# An antibody Fv against the β-strands of uS17

An exposed β-sheet presents a binder with mixed chemistry: hydrophobic side chains lie beside charged ones, and backbone groups along the strand edges need hydrogen-bond partners once water is displaced. Bacterial small ribosomal subunit protein uS17 posed this problem for an antibody Fv. All structures and binding outcomes described here were computed, and none was measured experimentally.

Target sequence: MPKRILVGTITSDKMDKSVTVLVERKVKHPLYGKIIRRSKKYHAHDENNTHKMGETVRIEETKPISKTKTWRVLDTVQASKGVAVEADIDVEAAAGSTT

Starting design: VH: EVQLVESGGGLVQPGGSLRLSCAASGFTFSNNAMNWVRQAPGKGLEWVGEIYRKSSGYTTHYAESVKGRFTISRDDSKNSLYLQMNSLKTEDTAVYYCARLYVTKGPGWSKDQLLSPWGQGTTVTVSS VL: DIVMTQTPLSLSVTPGQPASISCKSSQSLTQVNGVTFLNWVLQKPGQSPQRLIYEGSNRDSGVPDRFSGSGSGTDFTLKISRVEAEDVGVYYCMQYLTGSTFGQGTKLEIK

In silico complex, binder last:
Amino acid sequence: MPKRILVGTITSDKMDKSVTVLVERKVKHPLYGKIIRRSKKYHAHDENNTHKMGETVRIEETKPISKTKTWRVLDTVQASKGVAVEADIDVEAAAGSTT
Amino acid sequence: EVQLVESGGGLVQPGGSLRLSCAASGFTFSNNAMNWVRQAPGKGLEWVGEIYRKSSGYTTHYAESVKGRFTISRDDSKNSLYLQMNSLKTEDTAVYYCARLYVTKGPGWSKDQLLSPWGQGTTVTVSS
Amino acid sequence: DIVMTQTPLSLSVTPGQPASISCKSSQSLTQVNGVTFLNWVLQKPGQSPQRLIYEGSNRDSGVPDRFSGSGSGTDFTLKISRVEAEDVGVYYCMQYLTGSTFGQGTKLEIK
Repeated sequence: MPKRILVGTITSDKMDKSVTVLVERKVKHPLYGKIIRRSKKYHAHDENNTHKMGETVRIEETKPISKTKTWRVLDTVQASKGVAVEADIDVEAAAGSTT
Repeated sequence: EVQLVESGGGLVQPGGSLRLSCAASGFTFSNNAMNWVRQAPGKGLEWVGEIYRKSSGYTTHYAESVKGRFTISRDDSKNSLYLQMNSLKTEDTAVYYCARLYVTKGPGWSKDQLLSPWGQGTTVTVSS
Repeated sequence: DIVMTQTPLSLSVTPGQPASISCKSSQSLTQVNGVTFLNWVLQKPGQSPQRLIYEGSNRDSGVPDRFSGSGSGTDFTLKISRVEAEDVGVYYCMQYLTGSTFGQGTKLEIK
């Protein structure tokens, strides 16, 4: 089975090694034909606790890590809005993570 | 300065094996997904595969043309990316590049530097 | 697999004139939040590839403003408003939504 990759925004980073990712999509309303937004929340594994609320991330479907966690974070594609980005390009942000 | 340097290319017979290395410096290698891209003589660029960082379980993805024959690995303690090529075919003859193909923006990131480095390439020739 | 199709495959341009390269993907590369998983890459003669445009429309540092990327969904365009001699090379679009895929390349030459 091809693994699915989804793009969404982290809405919770409170759990150890887990984030909640809100994935939105546009669908055509089956009755009225107009474009509407649908969303779903996914629990994704973040092994090093490096991803913060507000980041846009890619998540990949994986074998169950737990009963509710069948996704893992691949990477960040957009930083949190309002975060200053004038610092070093060193991406050792994961150095503060625990395993 | 950000730098990627490939090595390990050479001449090999069909059915043979070869291991390429890529040494990274000037950025935090361990936080980045890394890619191999190849270019056959006189042809365009072809993505070979990728490997993600430790927090993603080092997941790998491969182009269909190399799946099952090539294996990407990394050693974050050595800032090194590897490509193990087995069962080589003449069609695998190419210059092989390691690269960081897309921008990762984390907390404190500055955008005033090169964000998508490519190495100089290493040549693999598969011929009888 | 996502297929990337470039047109034209070869382009010969008088210096100072505009150039336009089209790229079409077999699947949408634009997500609901507006993120577009499309880069433009240039390989100058005898050099390693280098990225010019990321996320569909953002110029990399050091890329002249005569280069612009546009488009969304499945249809993307790279424009050079006034071609210069240093712009010769092969231009590739590439997707990175799932795996990565390059277009066939567009060779830009000066006539």

Numbering is sequential along each chain. Binder residues carry the prefix VH or VL, and unprefixed residues belong to the target. Each variant was compared with the reference, the best design up to that point.

## The VH loops and the surface around R58

Initially, VH Y52, VH Y102 and the backbone of VL Y96 hydrogen-bonded to R58, while VL F37 lay against V7, R58 and V77.

With VH Q113Y, in CDR-H3, the modelled interface deteriorated. The glutamine had made no persistent target contact and the variant could not be placed reliably, leaving the loss unexplained.

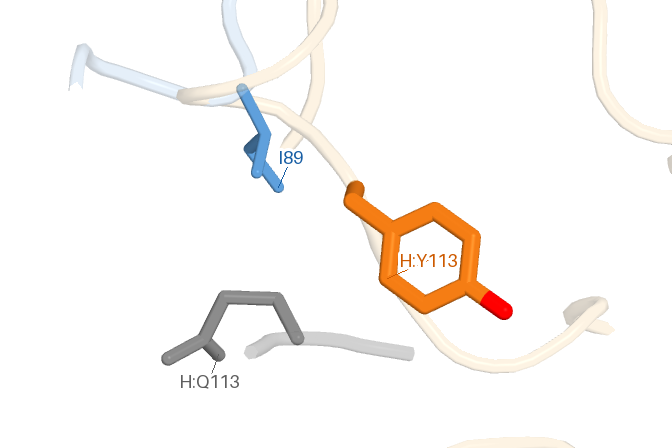
VH Q113Y overlaid on the reference pose near I89, with the old side chain gray, the new one orange and target residues blue. The close-ups each come from a single predicted structure, whose polar contacts are dashed; the text counts only contacts that most of the models share.

Combining VH S55Y/Y102I with VL F37D caused a severe deterioration. VH S55 had only grazed E47 and N48, whereas the other two residues had engaged R58. No dependable pose emerged. Losing a hydrogen bond and placing a carboxylate beside two valines were plausible costs, but could not be separated.

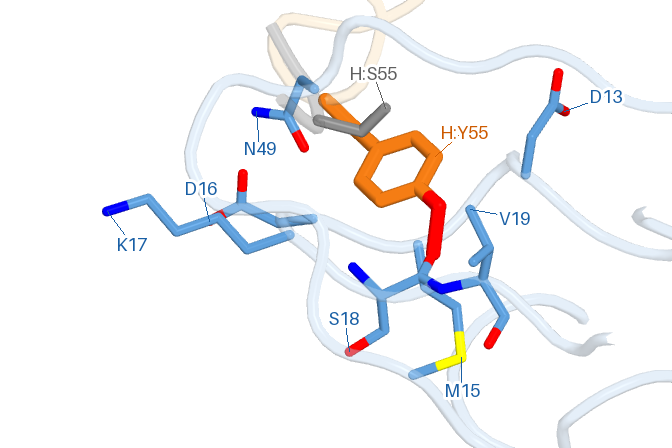
VH S55Y with D13, M15, D16, K17, S18, V19 and N49.

VH Y52F, in CDR-H2, improved the modelled interface and was carried forward. Tyrosine had hydrogen-bonded to R58 and rested on L74; phenylalanine lay against both. The pose shifted, and VH T104 gained contact with T76. A ring without its hydroxyl may have better suited the leucine and the nonpolar stem of the arginine.

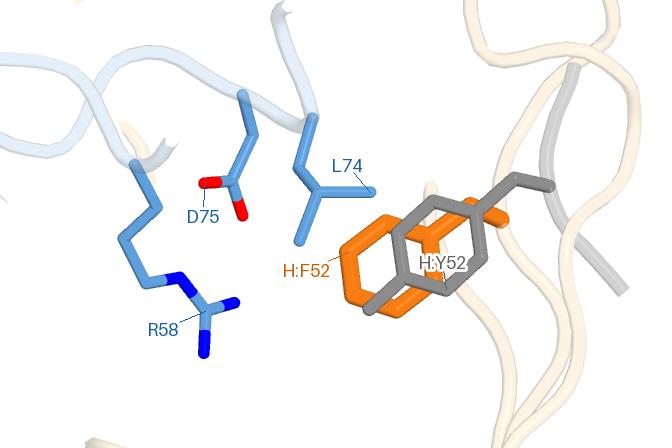
VH Y52F with R58, L74 and D75.

On this new reference, VH Q113Y made the modelled interface deteriorate sharply. Again the glutamine had no lasting partner and the variant's placement was uncertain, so contacts offered no explanation.

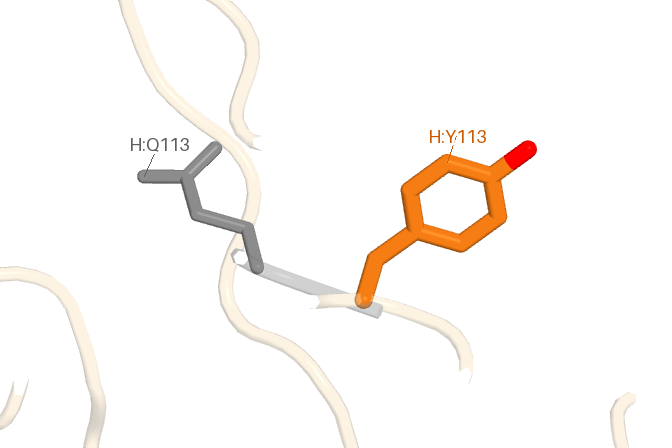
VH Q113Y, with no target residue near enough to draw.

VH F27A/S30R/K111A likewise brought a large deterioration, with no reliable pose. None of these CDR-H1 and CDR-H3 residues had consistently touched the target, suggesting an indirect effect, perhaps on loop conformation.

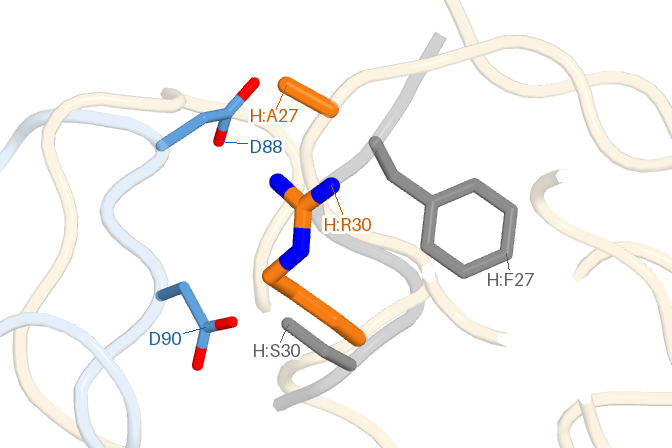
VH F27A/S30R overlaid on the reference pose near D88 and D90.

After VH S55N, the modelled interface was essentially unchanged, and serine was retained. In a shifted pose, asparagine exchanged glancing contacts with E47 and N48 for hydrogen bonds to D46 and N48. At an exposed loop, such bonds may merely repay the cost of displacing water.

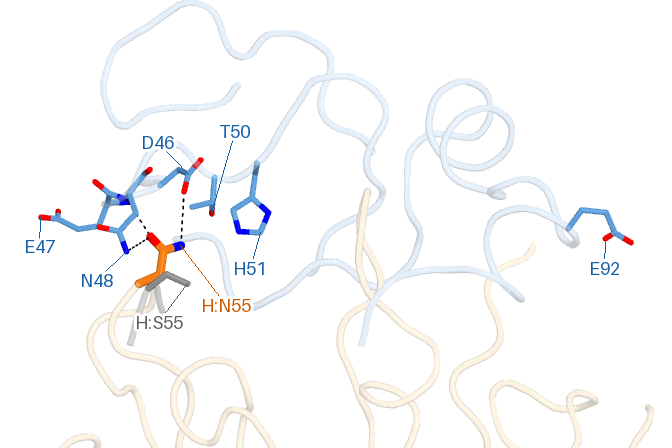
VH S55N with D46, E47, N48, T50, H51 and E92.

## CDR-L1 and the flanking VH contacts

The modelled interface improved with VL Q31Y, which entered the reference. Glutamine had touched only V7. Tyrosine covered V7, G8, E24 and T56 and hydrogen-bonded to the backbone of L22 and E24, probably benefiting from a broad ring tipped with a polar group. As the pose moved, the VH K105 backbone gained a bond to T76, and VL V32 lost contact with R37.

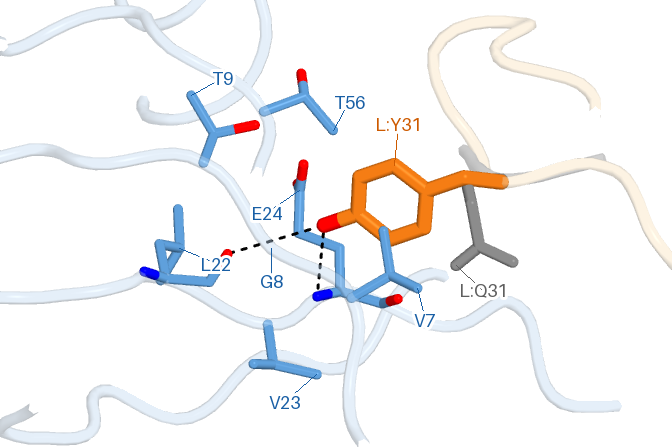
VL Q31Y with V7, G8, T9, L22, V23, E24 and T56.

In this background, VH Q113Y left the modelled interface about the same and was not adopted. Unlike the unengaged glutamine, tyrosine brushed V91, but the recently gained bond from VH K105 to T76 disappeared. The replacement's effect appeared to depend on the surrounding design.

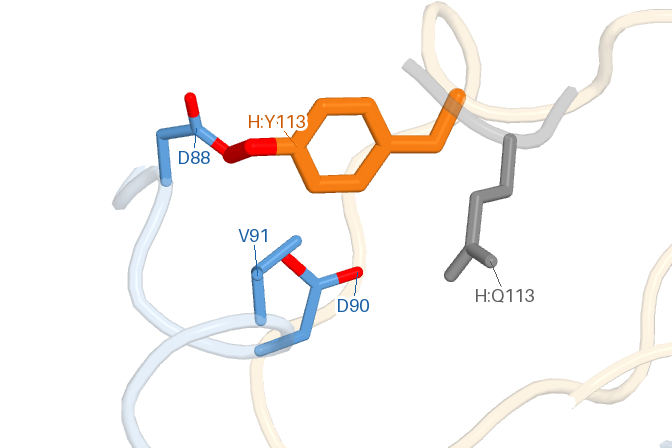
VH Q113Y near D88, D90 and V91, with the reference overlaid on the new pose.

VH F52K/G57D/K105N produced a steep deterioration, and no trustworthy pose. Previously, VH F52 had covered L74, VH G57 had skimmed R72, and VH K105 had hydrogen-bonded through its backbone to T76. A lysine near L74 and R58 may have been unfavorable, as may the loss of glycine's flexibility, but neither was tested alone.

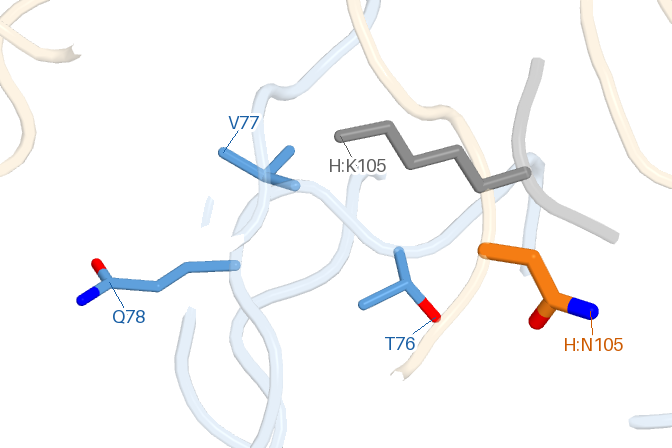
VH K105N with T76, V77 and Q78.

With VH K105Q and VL V32E/L97I, the modelled interface deteriorated greatly. In the altered pose, glutamine only skirted T76 through A79, without the lysine's backbone bonds. VL E32 formed a salt bridge with R37 and kept the valine's contact with K26, but not those with E24 and R25. VL I97 preserved the backbone bond to R58. Elsewhere, VL Y31 lost its bond to E24 and VL V35 left V77. One new salt bridge apparently could not offset these scattered losses.

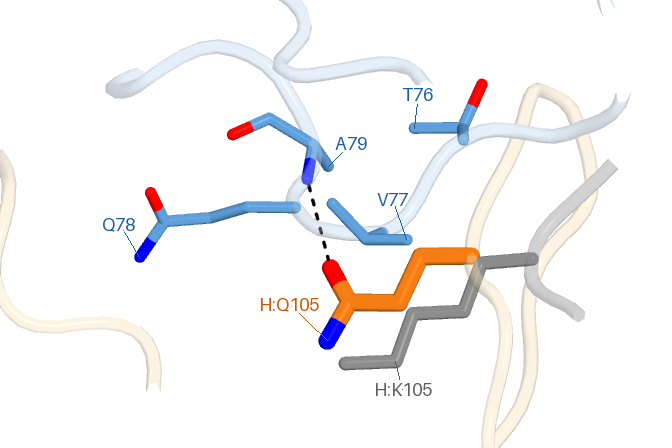
VH K105Q near T76, V77, Q78 and A79, with the reference overlaid on the new pose.

A large deterioration also followed VL Y31R. Arginine kept only the V7 contact, giving up the ring's wider coverage and both bonds to the target backbone. The pose shifted, and VH S56 lost its bonds to V73 and L74. Since glutamine had also been inferior here, a flexible polar chain seemed a poor substitute for tyrosine.

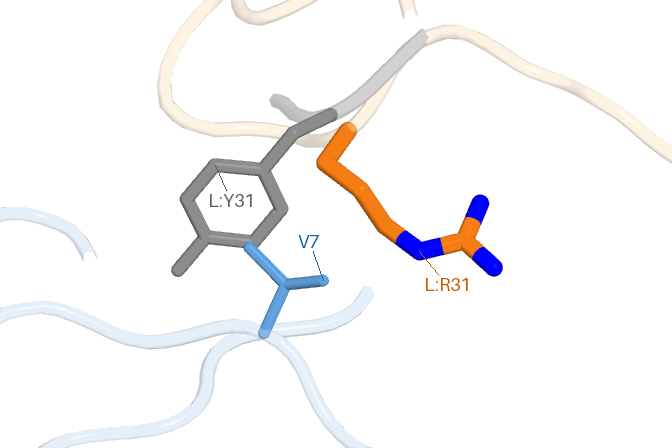
VL Y31R near V7, with the reference overlaid on the new pose.

When VH R53M accompanied VL V35K/F37I, the modelled interface deteriorated markedly. VH R53 had hydrogen-bonded to H51, VL V35 had touched T56, V77 and Q78, and VL F37 had spanned V7, R58 and V77. The variant's pose was unresolved, so the removed donor, the added charge and the missing ring all remained possible causes.

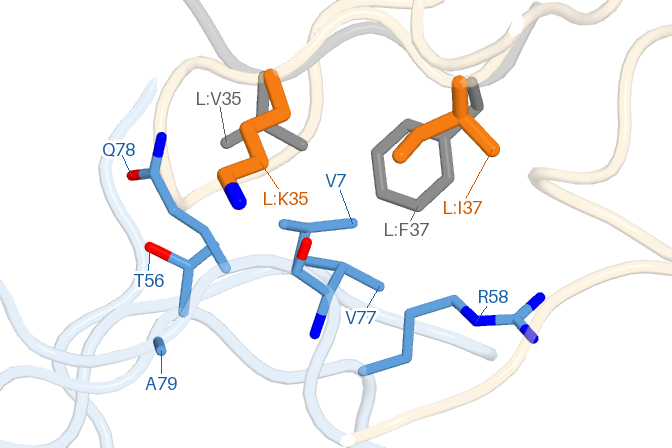
VL V35K/F37I overlaid on the reference pose near V7, T56, R58, V77, Q78 and A79.

## The VH loops along the L74–Q78 strand

VH T104D/W109Y/Q113Y improved the modelled interface, and all three replacements joined the reference. VH D104 kept the threonine's contact with D75 and added a hydrogen bond to the T76 backbone. Of the two previously unengaged positions, VH Y109 grazed A79 and VH Y113 still had no regular partner. VH F52 regained contact with R58, while VH Y102 lost its bond to R58, VH K105 one bond to T76, and VH T59 its packing against E60. The aspartate's new bond may have helped, but its contribution was not isolated.

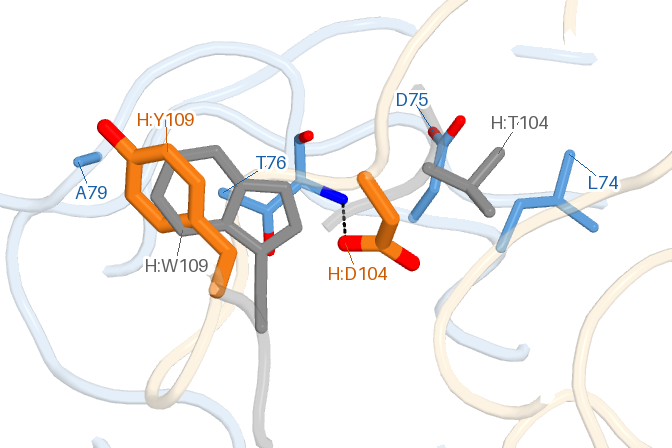
VH T104D/W109Y with L74, D75, T76 and A79.

VH K105T led to a deterioration. Threonine preserved the backbone pairing with T76 and added bonds to the T76 and Q78 backbone, but the lysine's packing against T76 was lost, as was that of VH F52 against R58. The long aliphatic stem may have mattered more than extra hydrogen bonds.

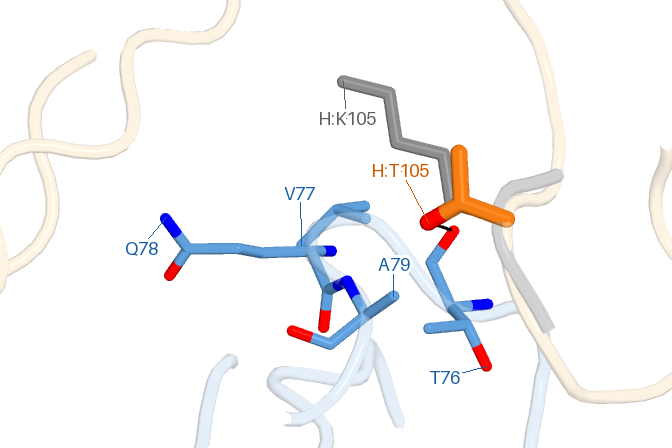
VH K105T near T76, V77, Q78 and A79, with the reference overlaid on the new pose.

The modelled interface also deteriorated with VH F52I. Isoleucine reached L74 but not R58, although VH R53 and VH Y102 recovered bonds to H51 and R58, respectively. Hydrophobicity alone seemed insufficient, and a flat ring probably fitted better than a branched chain.

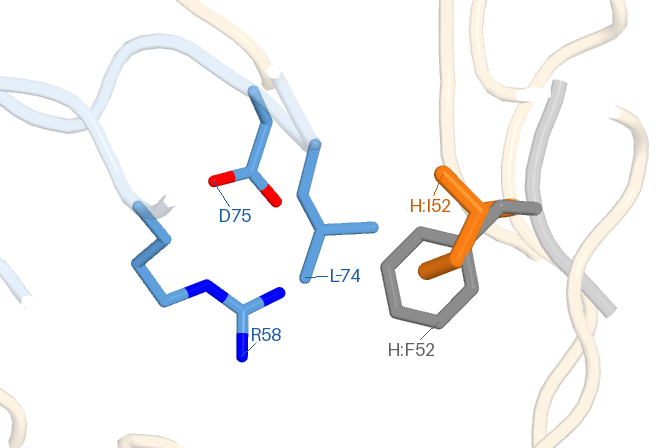
VH F52I with R58, L74 and D75.

VH G106P made no appreciable difference to the modelled interface and was set aside. Glycine had lightly touched T76, and proline brushed both T76 and H51. VH T59 regained packing against E60 while VH F52 left R58, suggesting that this latter contact was not decisive by itself.

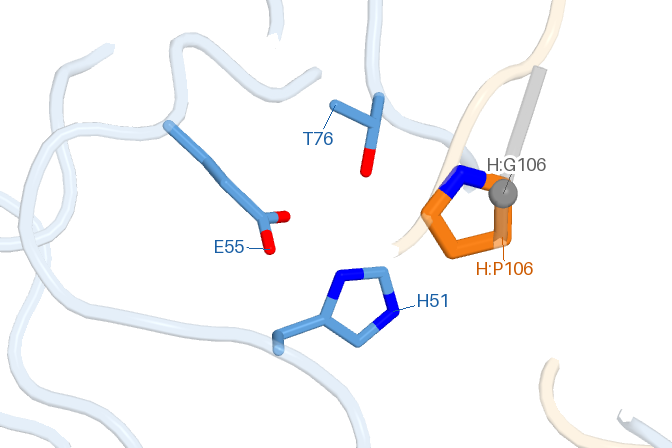
VH G106P with H51, E55 and T76.

## The interface as a whole

The best design carried VH Y52F/T104D/W109Y/Q113Y and VL Q31Y. Its interface was confidently modelled and greatly improved over the start.

Final design: VH: EVQLVESGGGLVQPGGSLRLSCAASGFTFSNNAMNWVRQAPGKGLEWVGEIFRKSSGYTTHYAESVKGRFTISRDDSKNSLYLQMNSLKTEDTAVYYCARLYVDKGPGYSKDYLLSPWGQGTTVTVSS VL: DIVMTQTPLSLSVTPGQPASISCKSSQSLTYVNGVTFLNWVLQKPGQSPQRLIYEGSNRDSGVPDRFSGSGSGTDFTLKISRVEAEDVGVYYCMQYLTGSTFGQGTKLEIK

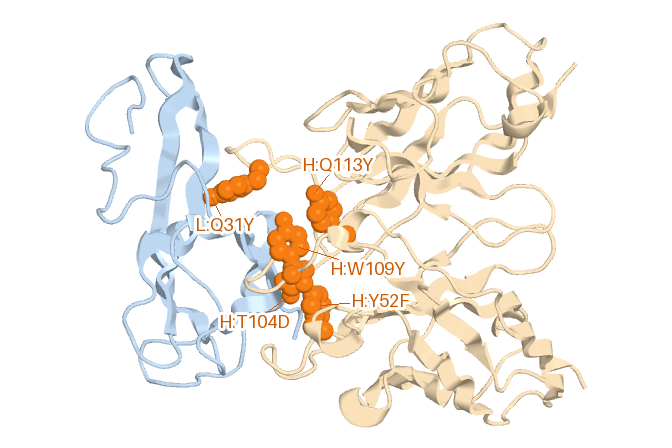
The final complex, with the target pale blue, the binder pale orange and the replaced side chains as orange spheres.

The predictions favored aromatic rings across the strands: phenylalanine at VH 52 against L74 and R58, and tyrosine at VL 31, covering V7 and reaching the E24 backbone. VL F37 and VL V35 supplied nonpolar cover for V77, although neither was replaced alone.

Polar contacts surrounded these rings. VH S56 bonded to the V73 and L74 backbone, VH T59 and VH H61 to E60, and the CDR-L3 backbone to R58. At T76, the preferred design combined VH D104, adopted as part of a group, with the long side chain of VH K105.

The predictions argued against arginine at VL 31, isoleucine at VH 52 and threonine at VH 105 and, less directly, against introducing charge at the hydrophobic contacts. Additional hydrogen bonds or a salt bridge did not by themselves ensure better predicted binding.